The starting design was a nanobody (VHH) set against a largely helical patch of a bacterial DUF4258 domain-containing protein.

Target: MEIIYRQHAIKRMHERGISEEEIEQAIASGAVIENYPNDTPFASALLLGMAGARAIHVVFADDFQDDIRIIITVYVPDCTIWNEDLKTRRQI

Starting binder: EVQLQASGGGLVQAGGSLRLSCAASRSIGYYYINGWYRQAPGKQRELVASISRKGNTYYPDSVKGRFAISRDNAENTVYLQMNSLKPEDTAVYYCNTADFSGRQFWGQGTQVTVSS

Here is the predicted structure of the unmutated complex.
Amino acid sequence: MEIIYRQHAIKRMHERGISEEEIEQAIASGAVIENYPNDTPFASALLLGMAGARAIHVVFADDFQDDIRIIITVYVPDCTIWNEDLKTRRQI
Amino acid sequence: EVQLQASGGGLVQAGGSLRLSCAASRSIGYYYINGWYRQAPGKQRELVASISRKGNTYYPDSVKGRFAISRDNAENTVYLQMNSLKPEDTAVYYCNTADFSGRQFWGQGTQVTVSS
């Protein structure tokens, strides 16, 4: 499976010092925590994983026809938005 | 720890080109993301190009299509090719890199001046 990166993801990776290898590690050992089946052109998902010692969120979509994974964005979860498990959003 | 030295700046007329170089004290492709920032007087430093370890690139819209970042691992050097230069590109240009723990390392800046 080929992995490609959207421009926004590359910018975030540079800003946070996150490498492609760390994104791949996070996806391999992490867990999907939300699904966005209505996203276009492909359904996307939010994954929680580890980049070294840092917990990160990765938004990605799979194009199964071309066997491509698209990294849409990456970020360090904001504790004001996410509960301590980094999997559920805080109540408003 | 990596040390970075930027060079290649200078005075150029609008529409011209410059190639900036950033020499590194150790391998730049190994676990590092490399980038170029610029800072004009009175403005904040802004990212104008980055290249990841696997070669994925980023450019903001203000320079996309005019600037190209590249890397020569054998020379431990990162380049910024700047084409179709505009007076608005006048700034001090800094190269930087990040290790896989997120620590940033910065070079000395090189002045680029684009006259009309």
């Amino acid at each position: 499976m080929e992995i490609i990166y959207r421009q926004h993801a590359i910018k975030r990776m540079h800003e946070r010092g996150i490498s492609e290898e760390e994104i791949e590690q996070a996806i391999a050992s992490g867990a999907v925590i939300e699904n966005y089946p209505n996203d276009t052109p492909f359904a996307s998902a939010l994954l929680l994983g580890m980049a070294g010692a840092r917990a990160i969120h990765v938004v990605f979509a799979d194009d199964f026809q071309d066997d491509i994974r698209i990294i849409i964005t990456v970020y360090v979860p904001d504790c004001t938005i996410w509960n301590e498990d980094l999997k559920t959003r805080r109540q408003i | 720890e990596v040390q970075l030295q930027a060079s290649g700046g200078g005075l150029v007329q609008a529409g011209g080109s410059l190639r900036l170089s950033c020499a590194a004290s150790r391998s730049i492709g190994y676990y590092y993301i490399n980038g170029w920032y610029r800072q004009a007087p009175g403005k904040q430093r802004e990212l104008v190009a980055s290249i990841s370890r696997k070669g994925n690139t980023y450019y903001p819209d203000s320079v996309k299509g005019r600037f190209a970042i590249s890397r020569d691992n054998a020379e431990n050097t990162v380049y910024l090719q700047m084409n179709s230069l505009k007076p608005e590109d006048t700034a001090v240009y800094y190269c930087n890199t990040a290790d896989f723990s997120g620590r940033q390392f910065w070079g000395q800046g090189t002045q680029v001046t684009v006259s009309s």

Numbering is sequential along each chain, not by an antibody scheme. All structures and effects on binding here are computed estimates, not measurements.

The target's His14 lay among the binder's Ile33, Tyr37, Leu47 and Ser50, and hydrogen-bonded to its Asn96. Along CDR2, Ser52 and Asn56 hydrogen-bonded to the target's Glu20, while Arg53 and Lys54 formed salt bridges with its Glu21 and Glu24. The binder's Tyr58 rested on the target's Gln7, Ile10 and Lys11.

## Step 1: S101D

Grafting S101D onto the starting design loosened its predicted grip. Ser101, in CDR3, had only grazed the target's Arg54. Aspartate could in principle pair with arginine, but the variant had no reliable pose, leaving the loss unexplained.

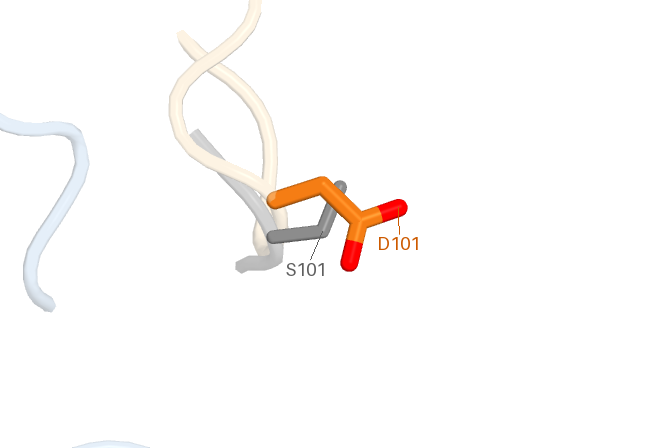
S101D, with the old side chain gray and the new orange; target residues, blue in other close-ups, are too distant to appear. Dashes in these pictures mark polar contacts in a single prediction; the text follows the consensus of the predictions, so the two can differ.

## Step 2: S50E

The S50E form was predicted to grip less tightly. Ser50, in CDR2, had sat against the target's His14. Glutamate gave no dependable pose, perhaps because it was too long for this enclosed spot.

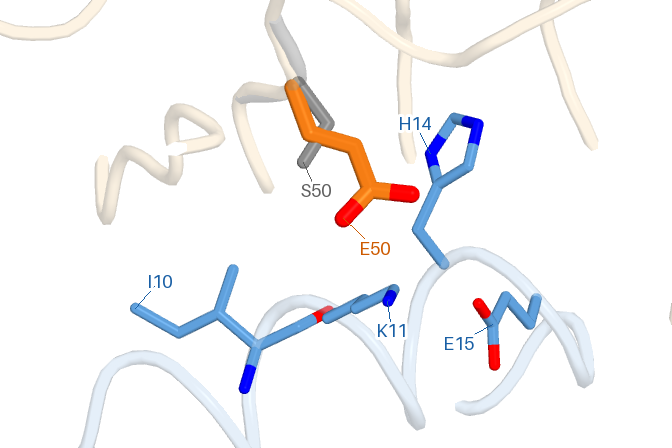
S50E overlaid on the earlier pose, near target Ile10, Lys11, His14 and Glu15.

## Step 3: S50Q and N96S

Modeling suggested that, with S50Q and N96S, the binder lost affinity. Both Ser50 and CDR3's Asn96 had contacted the target's His14, and the variant could not be placed confidently. Glutamine may have crowded the histidine, or serine may have fallen short of the hydrogen bond.

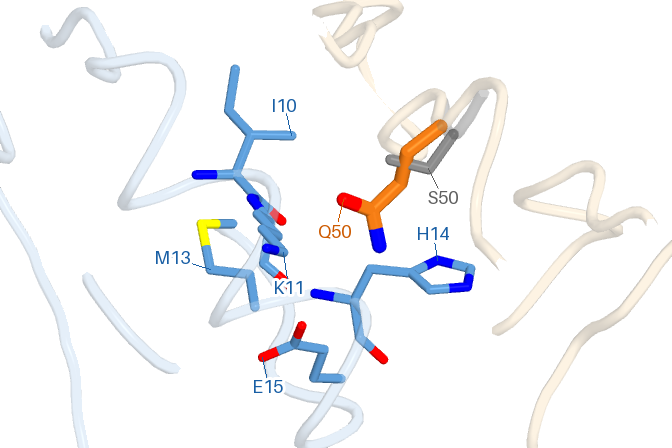
S50Q overlaid on the earlier pose, near target Ile10, Lys11, Met13, His14 and Glu15.

## Step 4: G35I and N56S

Next to the current lead, the G35I and N56S variant was predicted to bind worse. Gly35, in CDR1, had just brushed the target's His14, while Asn56 had touched its Tyr5 and Ile10 and bonded to Glu20. The new pose was uncertain; added bulk at 35 or shorter reach at 56 could have been responsible.

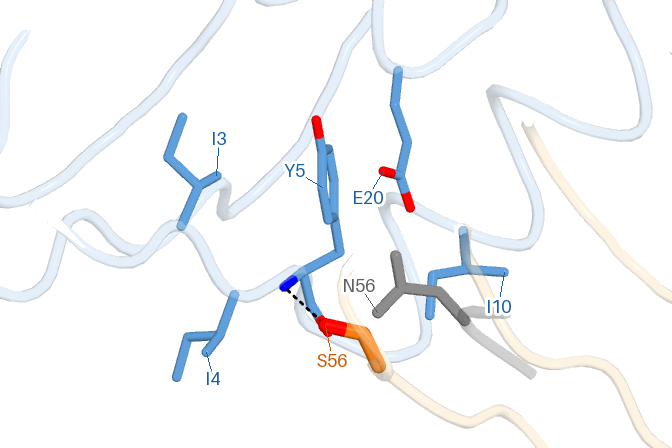
N56S, near target Ile3, Ile4, Tyr5, Ile10 and Glu20.

## Step 5: S50P

Computationally, the binder carrying S50P compared unfavorably with the current lead. No trustworthy pose emerged. Proline lacks serine's hydroxyl and constrains the backbone, which may have disturbed the fit against the target's His14.

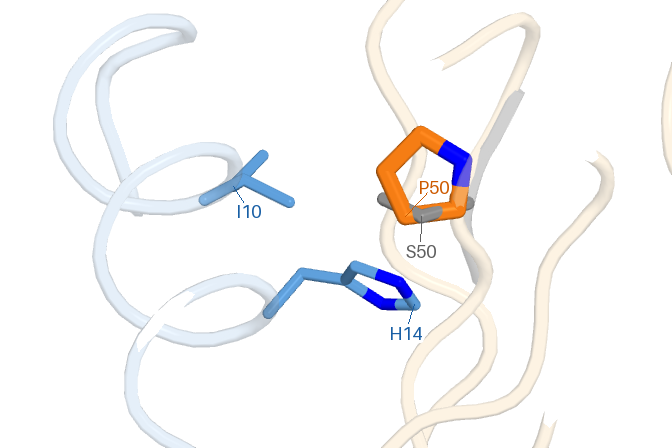
S50P overlaid on the earlier pose, near target Ile10 and His14.

## Step 6: F100N

In the model, F100N appeared to boost binding, and this variant became the current lead. Phe100, in CDR3, had scarcely reached the target's Gly17, Glu22 and Arg54. Asn100 made a backbone hydrogen bond to that arginine, although the binder's Asn56 lost contact with the target's Tyr5. The benefit probably came from how the loop settled.

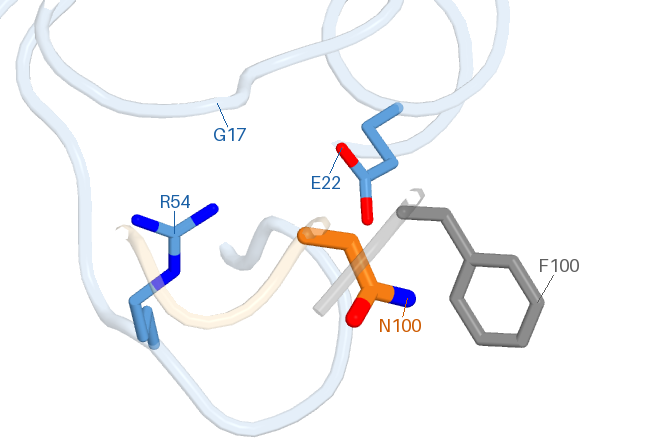
F100N, near target Gly17, Glu22 and Arg54.

## Step 7: S50N and D99L

Adding S50N and D99L to the current lead greatly loosened its predicted grip. Ser50 by now also hydrogen-bonded to the target's His14, whereas CDR3's Asp99 merely skimmed its Gly17. The variant lacked a reliable pose. Crowding at 50 was plausible, but the leucine may have contributed.

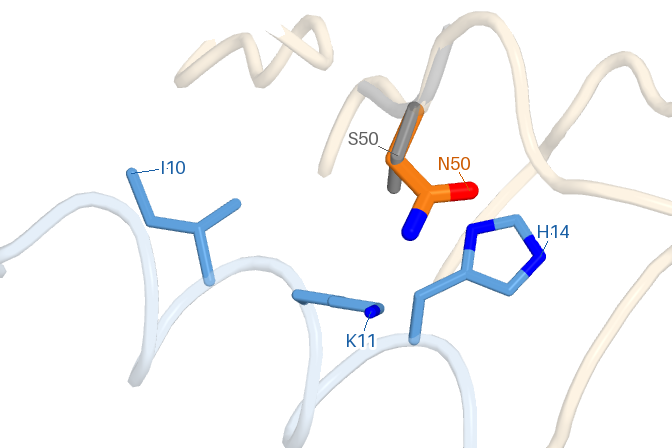
S50N overlaid on the earlier pose, near target Ile10, Lys11 and His14.

## Step 8: Y58R and D99S

The form with Y58R and D99S was expected to grip far less tightly, and its pose was unresolved. Tyr58 had covered the target's Gln7, Ile10 and Lys11, while Asp99 was peripheral. Arginine gave up the aromatic ring and brought positive charge near that lysine, a possible cause, though it was not tested alone.

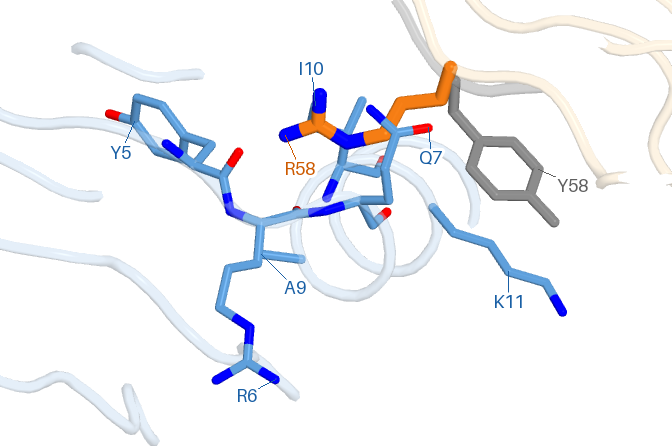
Y58R overlaid on the earlier pose, near target Tyr5, Arg6, Gln7, Ala9, Ile10 and Lys11.

## Step 9: Y58D

Modeling suggested that, upon Y58D, the binder lost much of its affinity. No convincing pose remained. Although aspartate complements the charge of the target's Lys11, this patch apparently needed the broad packing surface of tyrosine.

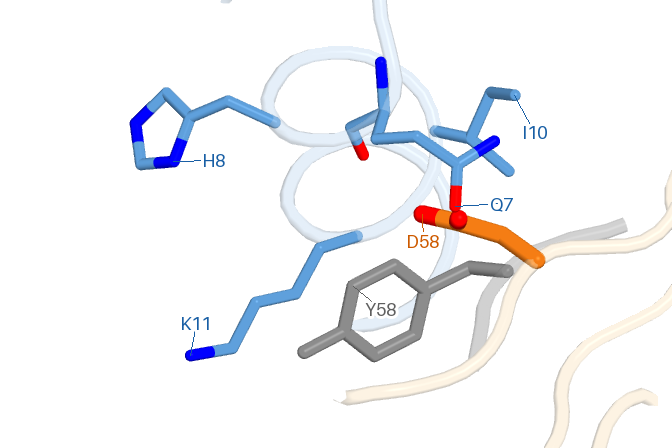
Y58D overlaid on the earlier pose, near target Gln7, His8, Ile10 and Lys11.

## Step 10: I33N and K54R

Against the current lead, the I33N and K54R variant was predicted to bind better, and both substitutions were kept. Ile33, in CDR1, had leaned on the target's Met13 and His14. Asn33 still touched His14 and used its amide to hydrogen-bond to the backbone of Met13 and Ile18.

The binder's Arg54 preserved lysine's contacts, including the salt bridge to the target's Glu24, and added one to Glu21, as its broad guanidinium group allows. Ser50 lost its hydrogen bond to the target's His14. Either substitution, or both, could account for the gain.

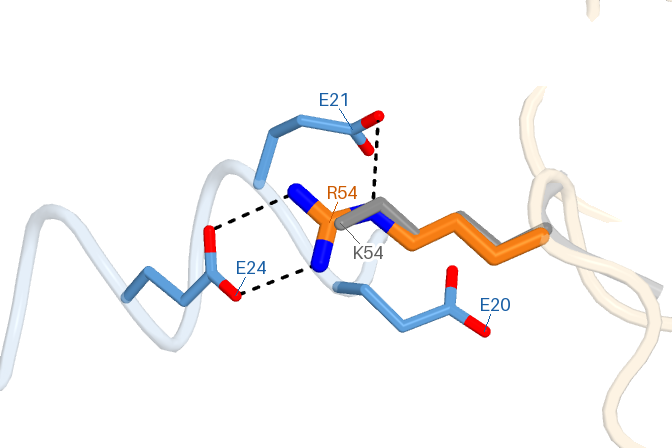
K54R, near target Glu20, Glu21 and Glu24.

## Step 11: S52T

Computationally, the binder carrying S52T compared favorably with the current lead and replaced it. Threonine kept serine's hydrogen bond to the target's Glu20 and also packed against that residue, presumably through its extra methyl group. The bond from Ser50 to the target's His14 returned.

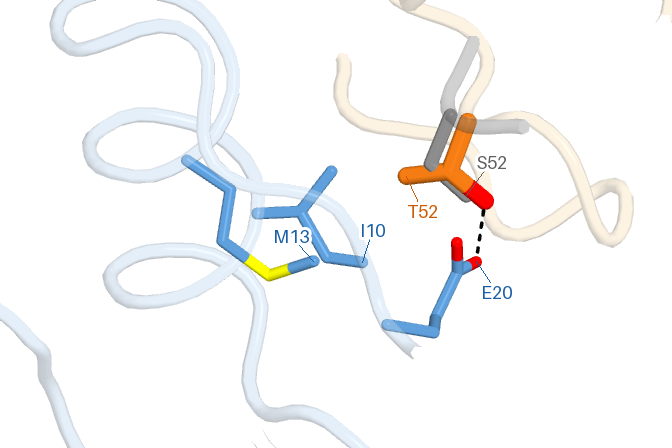
S52T, near target Ile10, Met13 and Glu20.

## Step 12: R54Y

In the prediction, R54Y appeared to compromise binding severely. Tyrosine still lay against the target's Glu20 and Glu21 and hydrogen-bonded to the latter. However, the salt bridges to Glu21 and Glu24 vanished, along with the backbone bond to Glu20. This acidic stretch seemed to call for a positive charge.

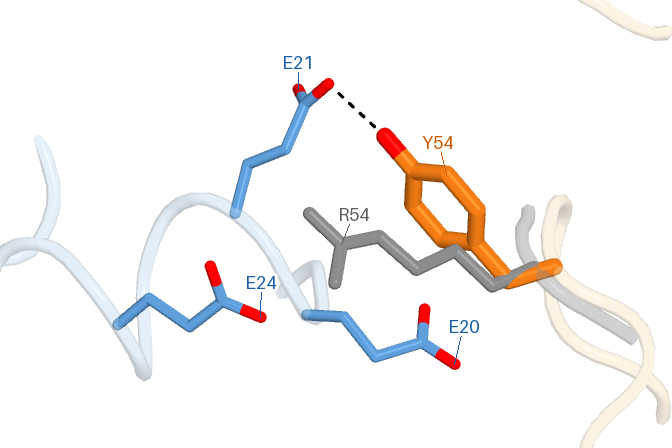
R54Y, near target Glu20, Glu21 and Glu24.

## Step 13: Y58H

Introducing Y58H into the current lead sharply weakened its modeled grip. Histidine stayed against the target's Ile10 and Lys11 but traded packing on Gln7 for a hydrogen bond. The binder also lost the bond from Ser50 to the target's His14 and the backbone bond from Tyr59 to its Gln7. The smaller, more polar ring probably supported the interface less well.

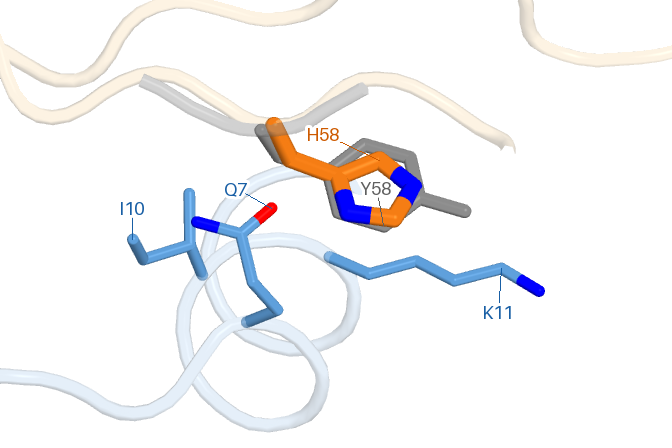
Y58H, near target Gln7, Ile10 and Lys11.

## Step 14: Y59S and N100Y

The form with Y59S and N100Y was predicted to grip more tightly and became the current lead. Ser59, in CDR2, retained tyrosine's backbone bond to the target's Gln7. Tyr100 kept the backbone bond to the target's Arg54 and spread over its Gly17, Ile18 and Ser19 loop. The binder's Thr52 and Ala98 gained packing on the target's Met13 and His14, respectively, while Ser50 lost its hydrogen bond.

The added packing may explain the gain, but neither substitution was isolated. An aromatic ring alone seemed insufficient, since the original Phe100 had hardly touched the target.

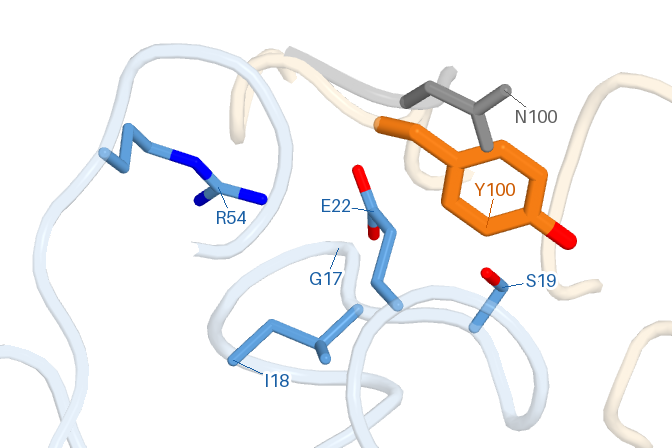
N100Y, near target Gly17, Ile18, Ser19, Glu22 and Arg54.

## Step 15: G55K and Y58G

Modeling suggested that G55K with Y58G cost the binder a great deal of affinity. Gly55, in CDR2, had lain at the edge of the target's Glu20, and the variant could not be positioned reliably. Removing Tyr58's side chain would fit the earlier losses there, though lysine might also have strained the loop.

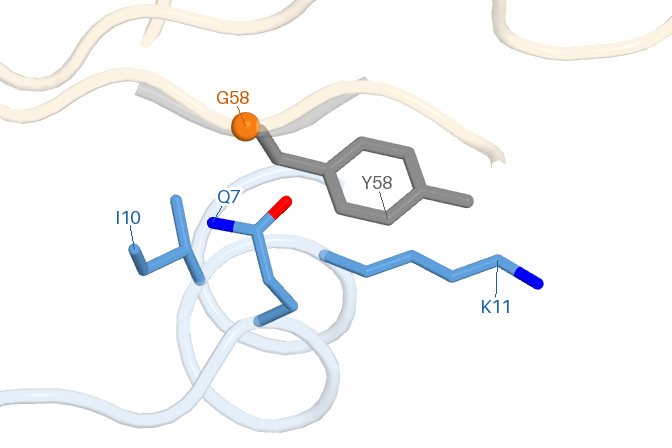
Y58G overlaid on the earlier pose, near target Gln7, Ile10 and Lys11.

## Step 16: S50V and A98P

Beside the current lead, the S50V and A98P variant was predicted to bind far worse. Both positions still touched the target's His14, with Val50 also reaching its Ile10 and Pro98 its Gly17. Yet the binder's Leu47, Thr52 and Tyr100 lost packing on the target's His14, Met13 and Gly17, respectively. The bulkier pair may have displaced these neighbors.

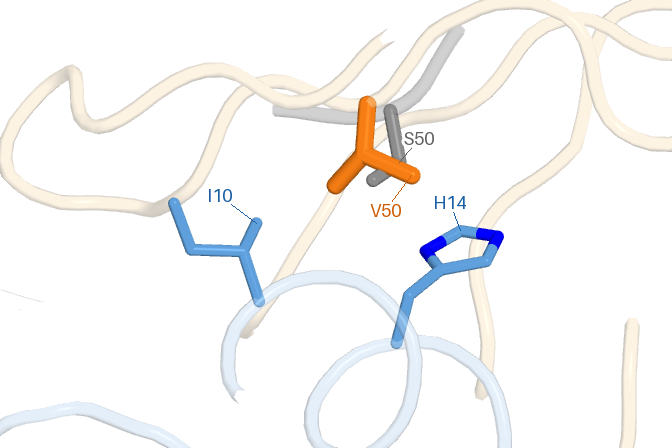
S50V, near target Ile10 and His14.

## The final design and the target's preferences

The best design came from step 14 and differed from the start by I33N, S52T, K54R, Y59S and F100Y. It was predicted to bind far better, with a confidently modeled interface.

Final binder: EVQLQASGGGLVQAGGSLRLSCAASRSIGYYYNNGWYRQAPGKQRELVASITRRGNTYSPDSVKGRFAISRDNAENTVYLQMNSLKPEDTAVYYCNTADYSGRQFWGQGTQVTVSS

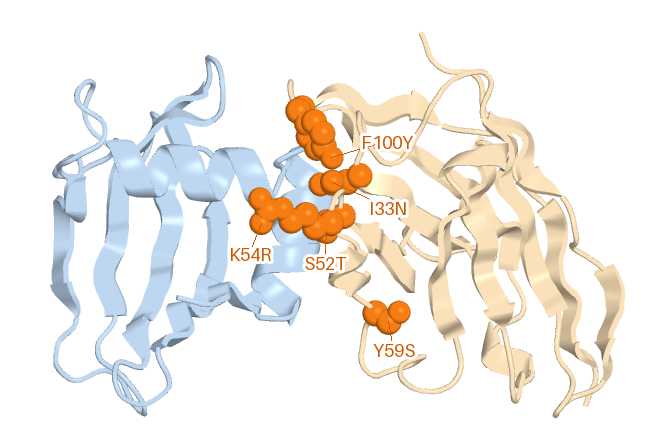
The final complex, with the target pale blue, the binder pale orange and the changed side chains as orange spheres.

The predictions favored a snug enclosure for the target's His14, formed by the binder's Asn33, Tyr37, Leu47, Ser50, Asn96 and Ala98, with position 50 staying a small serine. The target's acidic Glu20, Glu21 and Glu24 were best met by hydrogen-bond donors at binder positions 52 and 56, threonine and asparagine, and by positive side chains at 53 and 54.

Tyrosine was preferred at binder position 58, over the target's Gln7, Ile10 and Lys11, while neighboring 59 bonded through its backbone and tolerated serine. Asn33 reaching the target's backbone and Tyr100 covering its loop were also favored, though each arrived with another substitution. The predictions argued against enlarging or stiffening position 50, replacing Tyr58, or removing the positive charge at binder position 54.